Side-chain substitutions in a minibinder against a DUF1330 protein

The target is a DUF1330 domain-containing protein from Gammaproteobacteria.

Target sequence: MEQKTPAYFIFNVTIHDYEAIKPYQEKVSSTYKPYGGKALVLTNNFETIEGNPLQGHLVILQFEDIQQAHAWHGSKAYQEILPYREKASTTNAWLVEGIFTK

Starting sequence of the 84-residue minibinder: DEEEEKEERQKDYNRFQLAYQIIFEKIDDGDIAGARRLARKTRRFFRRKAREARRRSSSKSSKLSYEMYRKFADDLTEILRRLQ

All structures and binding outcomes described here are computed predictions rather than experimental measurements.

The first design introduces D29Y and K71Y into the starting binder, which serves as the parent sequence until a better one replaces it. Binder D29 and K71 form salt bridges with target K33 and E19, respectively, and K71 also lies near the like charge of target K22. The modelled interaction gets weaker. Y29 rests against target K33 and hydrogen-bonds to the G37 backbone, while Y71 touches target Y18 and hydrogen-bonds to E19. These neutral contacts apparently cannot replace the charge pairs.

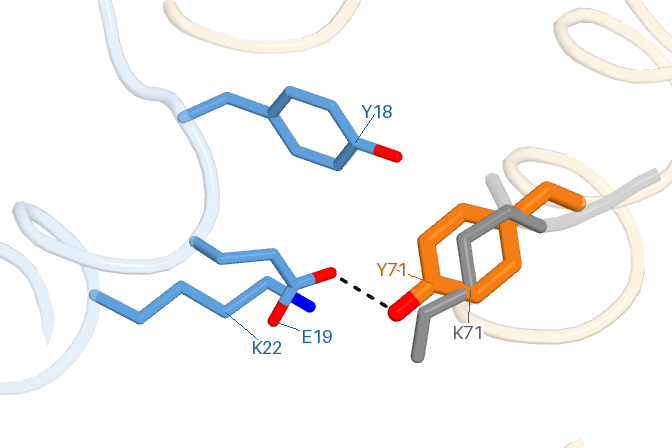
Binder K71Y near target Y18, E19 and K22, with the old side chain in gray, the new one in orange and target residues in blue. Here and below, any dashes link polar atoms that lie close in one sampled model; only those that persist from model to model count as bonds in the text.

The next design combines Y13E and F24L in helix 1. Binder Y13 lies against target I15 and Y18 and hydrogen-bonds to the backbone of I15, D17 and Y18, while binder F24 covers target E26. The pair is predicted to be deleterious. L24 reaches target Q25 and E26, but E13 keeps only the contact with Y18. The lost backbone bonds may contribute, as may the removal of either ring.

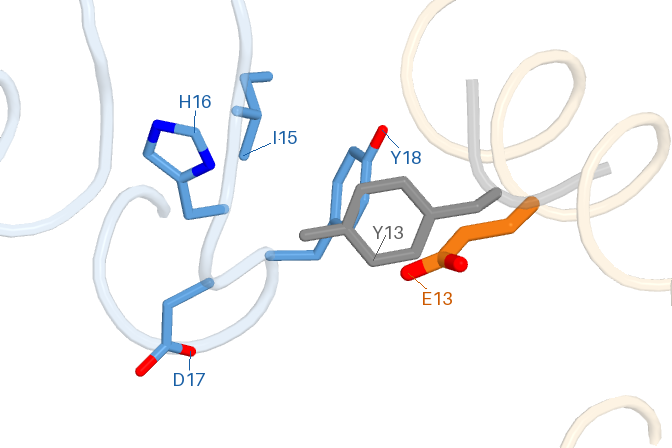
Binder Y13E beside target I15, H16, D17 and Y18.

In helix 3, D75T replaces an aspartate that forms a salt bridge with target K22 while sitting near the negative E19. The modelled interaction weakens, and the variant cannot be placed reliably on the target. There are thus no new contacts to interpret, although attraction to K22 plausibly outweighs repulsion from E19 in the parent sequence.

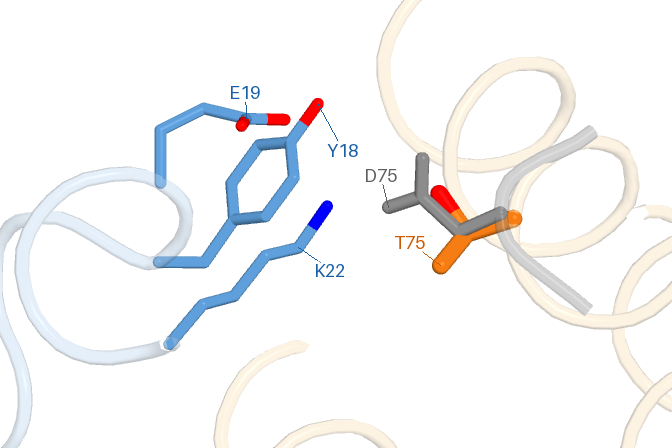
Binder D75T with target Y18, E19 and K22.

Another design pairs F72W with D75N, enlarging a ring that touches target Y18 and neutralizing the partner of target K22. The prediction is deleterious, with a binding geometry too uncertain to describe. Both replacements of D75 remove its charge, suggesting a shared cause, but the bulk of tryptophan could also matter here.

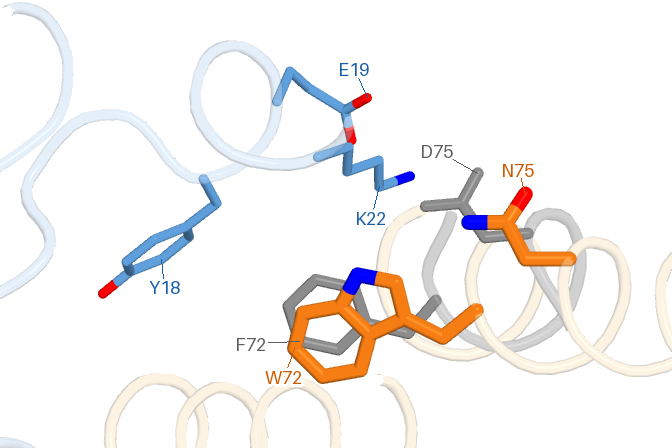
Binder F72W and D75N near target Y18, E19 and K22.

The single substitution D29T alters a helix 1 aspartate that is paired with target K33. The modelled interaction gets weaker. Threonine only grazes the lysine, and new backbone-mediated hydrogen bonds between binder D28 and target S30 and K33 do not compensate. Because this substitution stands alone, it points more directly to the value of the salt bridge.

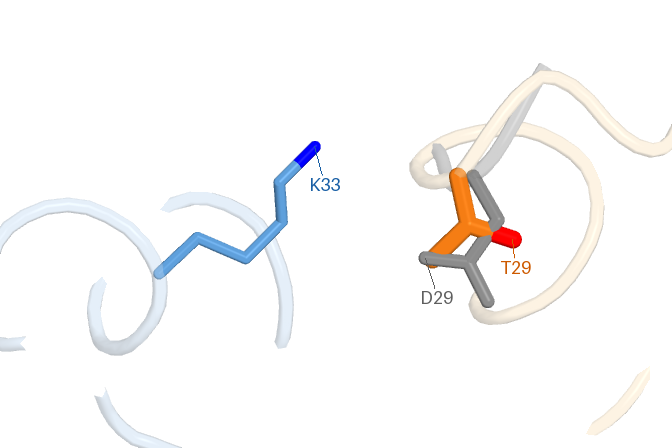
Binder D29T beside target K33.

E25R and D28N are then made together. Binder E25 touches target S29, while D28 hydrogen-bonds to S29, lies against S30 and forms a salt bridge with K33. This design is predicted to be strongly deleterious, and no dependable arrangement of the complex emerges. Removing acidic groups and adding a positive charge near target K33 probably spoils the electrostatic match, though the two effects cannot be separated.

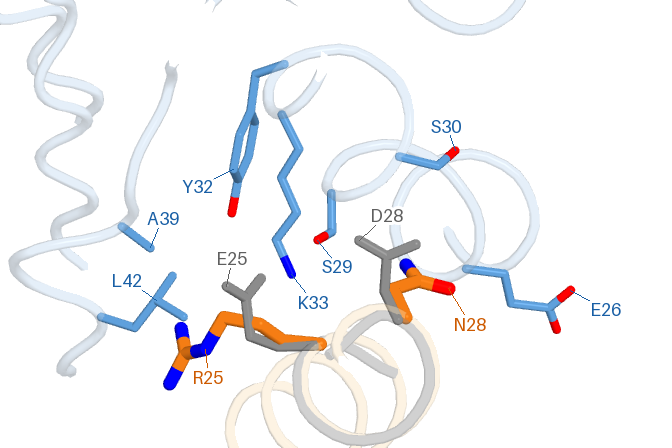
Binder E25R and D28N, superimposed on the parent pose, with target residues including S29, S30, Y32 and K33.

F24N exchanges the binder ring lying over target E26 for a small amide. The result is a weaker modelled interaction. N24 still touches E26, so the contact partners alone do not explain the difference. A broad, nonpolar ring may simply cover the aliphatic stem of the glutamate better.

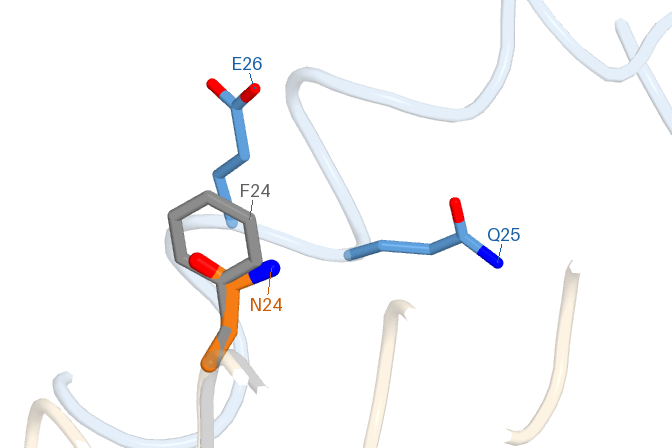
Binder F24N with target Q25 and E26.

Q17Y and Q21S change neighbouring turns of helix 1. Binder Q17 contacts target I15 and Y18 and hydrogen-bonds to Q25, whereas binder Q21 only brushes target Q25, V28, L42 and H57. The modelled interaction gets stronger, and this design becomes the parent sequence. Y17 nestles among target I15, I21, Q25 and H57, with a backbone hydrogen bond to Q25, and S21 also bonds to Q25. Binder N14 and F16 gain contacts with target H57 and K22, respectively. The ring plausibly fills a partly hydrophobic patch while the small serine leaves it room, but neither can be credited alone.

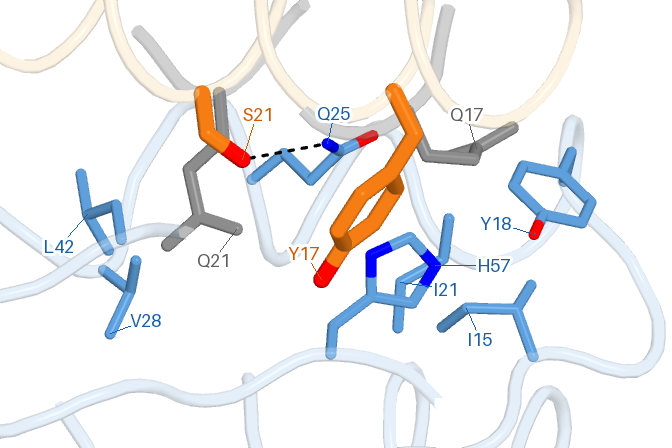
Binder Q17Y and Q21S among target I15, Y18, I21, Q25, V28, L42 and H57.

On this background, K71Q neutralizes the binder lysine that pairs with target E19 and lies near K22. The substitution is predicted to be deleterious. Glutamine finds no lasting partner, and binder Y13 loses its hydrogen bond to the target Y18 backbone. Relief of repulsion from K22 seems to be worth less than the salt bridge.

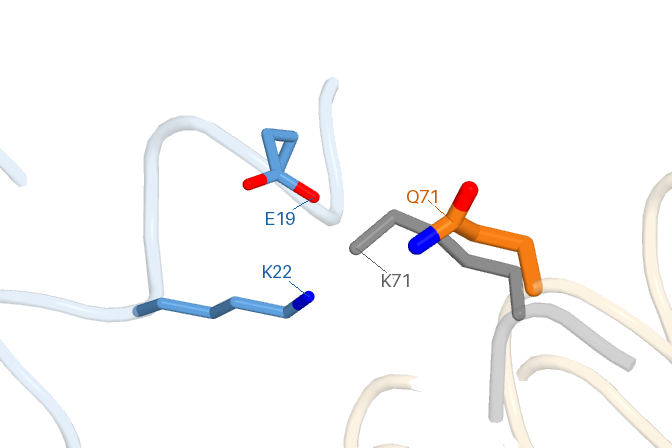
Binder K71Q near target E19 and K22.

Y13L and Y20K replace two tyrosines of helix 1. Binder Y13 touches target Y18 and bonds to its backbone, while Y20 spans target K22, Q25 and E26 and hydrogen-bonds to E26. The modelled interaction becomes much weaker. L13 still touches Y18 but lacks the hydrogen bond, and K20 contacts Q25 while bringing a positive charge close to target K22, which also loses its contact with binder F16. Repulsion and lost aromatic packing probably add together.

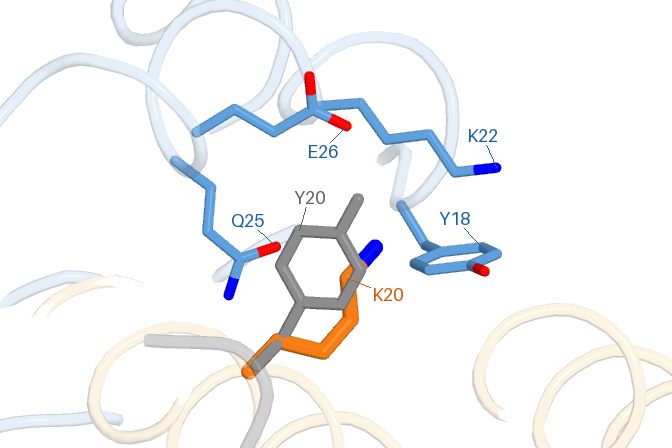
Binder Y20K with target Y18, K22, Q25 and E26.

D29E and K71R preserve the charges of the binder residues bridging to target K33 and E19, but lengthen both side chains. Together they are predicted to be deleterious. E29 scarcely meets K33, and R71 instead packs against and hydrogen-bonds to target Y18. A salt bridge between binder E25 and target K33 in the parent sequence also disappears. These charge pairs appear to depend on reach and geometry as well as sign.

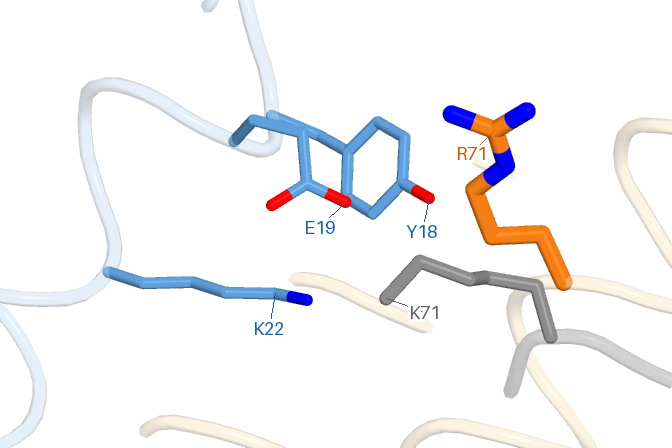
Binder K71R near target Y18, E19 and K22.

The next design carries D1S and Y17W. Binder D1 lies in a terminal loop without a stable target contact, whereas Y17 sits among target I15, I21, Q25 and H57. The modelled interaction gets weaker. S1 remains unengaged, and W17 retains the tyrosine's contacts except that with I21. A poorer fit of the larger ring is the likelier cause, although it is not tested alone.

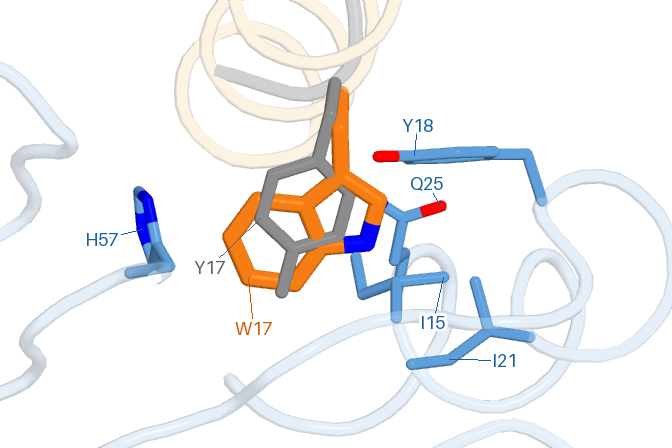
Binder Y17W among target I15, Y18, I21, Q25 and H57.

E25M and F72N alter helices 1 and 3. In the current parent sequence, E25 hydrogen-bonds to target Y32 and pairs with K33, while F72 no longer has a persistent target contact. The combination is predicted to be beneficial, and both substitutions are carried forward. M25 settles against target A39, and N72 has no steady partner. Binder Q10 and D28 gain hydrogen bonds to target Y18 and K33, respectively, although binder Y13 loses its bond to the Y18 backbone. Nonpolar packing may suit position 25 better than the polar contacts it displaces, but an indirect contribution from F72N remains possible.

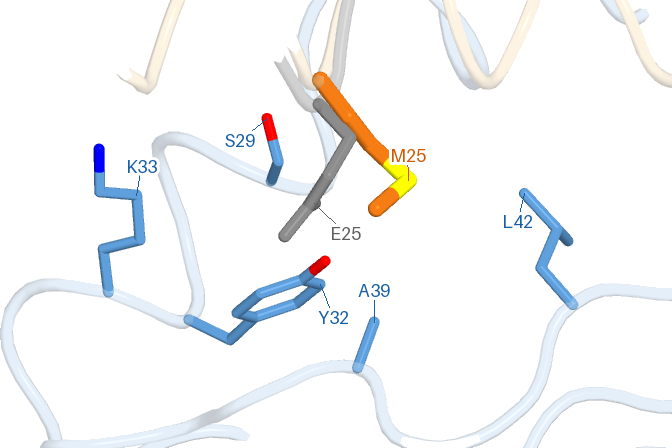
Binder E25M with target S29, Y32, K33, A39 and L42.

D28Y places a ring where the binder aspartate touches target S30 and makes side-chain or backbone hydrogen bonds with S29, S30 and K33. A weaker modelled interaction follows. Y28 retains the S30 packing and the K33 bond, but trades the bonds to the serines for one to the target E26 backbone. A short carboxylate seems better matched to these closely spaced polar groups.

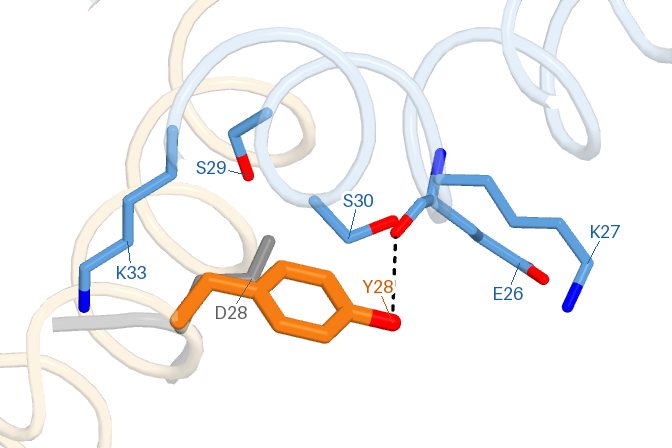
Binder D28Y beside target E26, K27, S29, S30 and K33.

Y20K is next combined with D29Y, changing both the binder ring across target K22, Q25 and E26 and the acidic partner of target K33. The predicted effect is strongly deleterious. The binder shifts on the target, leaving K20 without a stable contact and Y29 against target K38. Binder Q10 and N14 lose their hydrogen bonds to target Y18. The original side chains probably help hold helix 1 in register, and the packing gained in the new position does not make up for them.

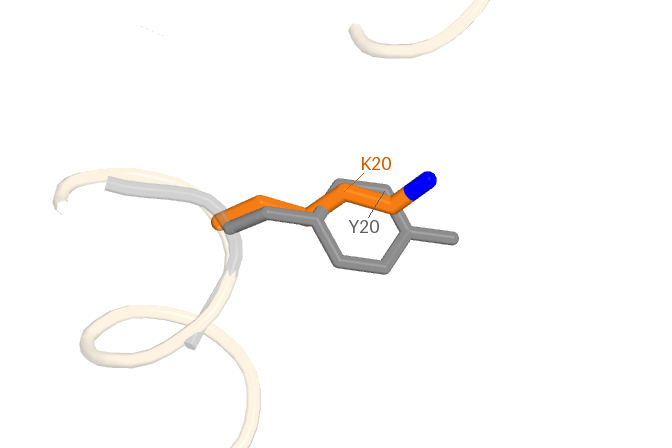
Binder Y20K, with the parent binder superimposed on the variant's pose.

Y13I and Y20N revisit the binder tyrosines, the first resting on target Y18 and the second on K22, Q25 and E26. The modelled interaction weakens. I13 maintains contact with Y18, but N20 reaches only Q25, and binder F16 parts from target K22. Since asparagine is neutral, repulsion may not be the whole problem at position 20, and the ring and its bond to E26 likely matter too. The accompanying change at position 13 limits that inference.

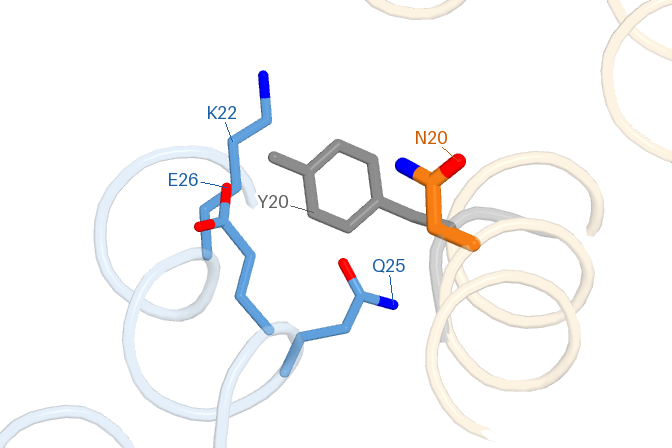
Binder Y20N with target K22, Q25 and E26.

Y17I and M25E replace the binder ring lying among target I15, Y18, I21, Q25 and H57 and the methionine against target A39. The modelled interaction gets much weaker. I17 keeps the backbone bond to Q25 but packs only against Y18 and H57, while E25 hydrogen-bonds to target Y32 without recovering its salt bridge to K33. Loss of hydrophobic contact at both sites is a reasonable explanation.

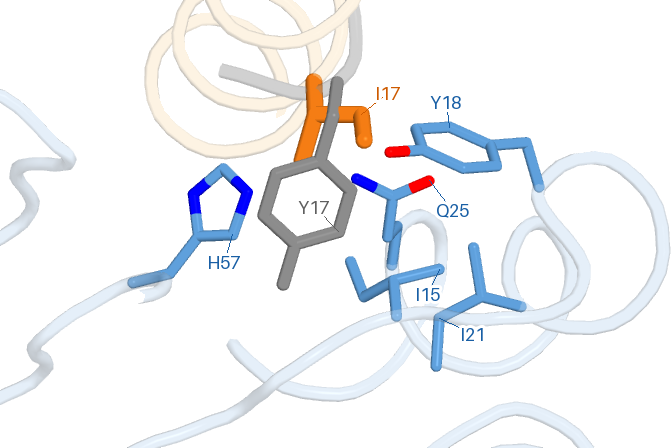
Binder Y17I among target I15, Y18, I21, Q25 and H57.

N14D adds a negative charge with little change of shape. Binder N14 hydrogen-bonds to target Y18, touches H57 and makes a backbone hydrogen bond with N44. The substitution is predicted to be beneficial and joins the parent sequence. D14 loses the N44 bond, but keeps the other contacts and gains a hydrogen bond to H57. A carboxylate is a stronger acceptor than an amide, which probably suits the neighbouring tyrosine and histidine.

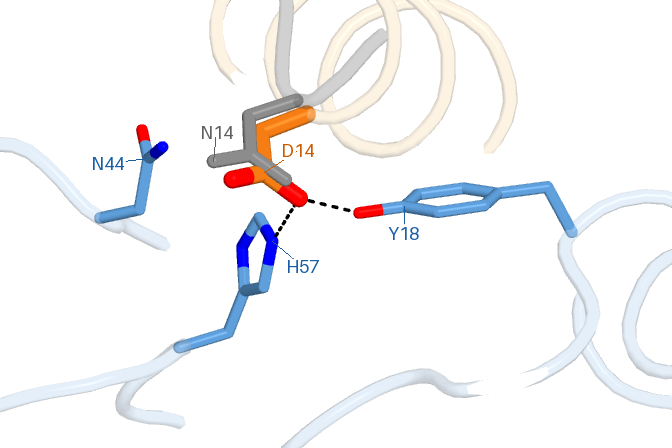
Binder N14D near target Y18, N44 and H57.

K71Q is now applied to this parent sequence, in which the lysine still pairs with target E19 close to K22. The modelled interaction gets weaker. Q71 makes no sustained contact, and this time nothing is lost elsewhere, which supports the salt bridge as the reason lysine is preferred.

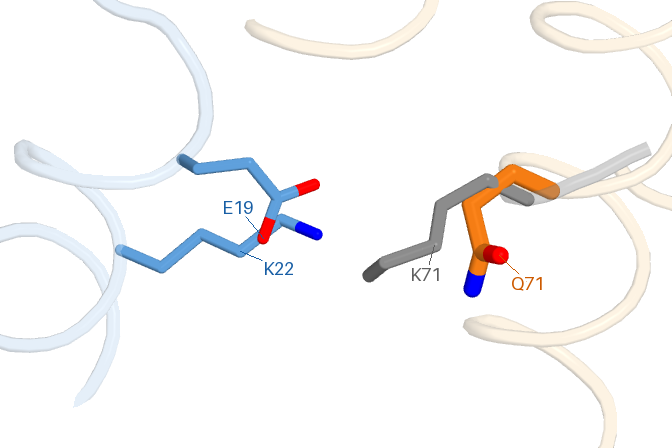
Binder K71Q beside target E19 and K22.

The best design overall carries N14D, Q17Y, Q21S, E25M and F72N. Its modelled interaction is much stronger than that of the starting binder, and its interface is predicted with confidence.

Final sequence: DEEEEKEERQKDYDRFYLAYSIIFMKIDDGDIAGARRLARKTRRFFRRKAREARRRSSSKSSKLSYEMYRKNADDLTEILRRLQ

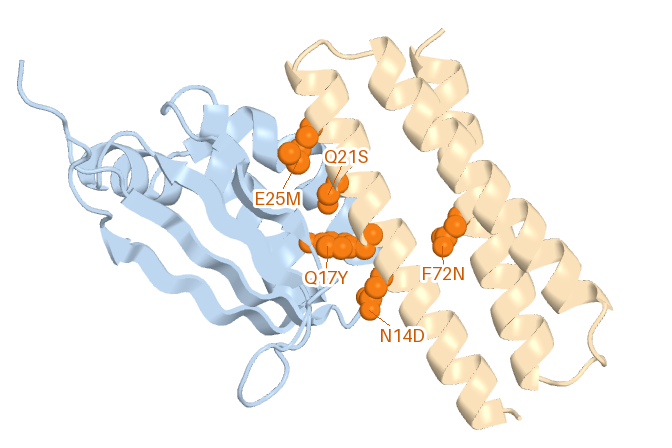
The final complex, with the target in pale blue, the binder in pale orange and side chains that differ from the start as orange spheres.

For this target, the predictions favor a binder helix with an aromatic centre and acidic groups on either side. Tyrosine at binder position 17 fits the patch around target I15, I21 and H57, tyrosine at 20 spans target K22, Q25 and E26, and phenylalanine at 24 covers E26. Serine at 21 bonds to target Q25 and methionine at 25 offers a nonpolar surface, though each is supported only as part of a pair. Tyrosine at 13, against target Y18, is retained but never tested alone. Aspartate is favored at binder position 14 for target Y18 and H57, at 28 for S29 and S30, and at 29 for K33. On helix 3, binder K71 and D75 complement target E19 and K22. The predictions argue against neutralizing these charged binder residues, lengthening those at 29 and 71 together, placing lysine at 20, or exchanging the central rings for side chains of a different size.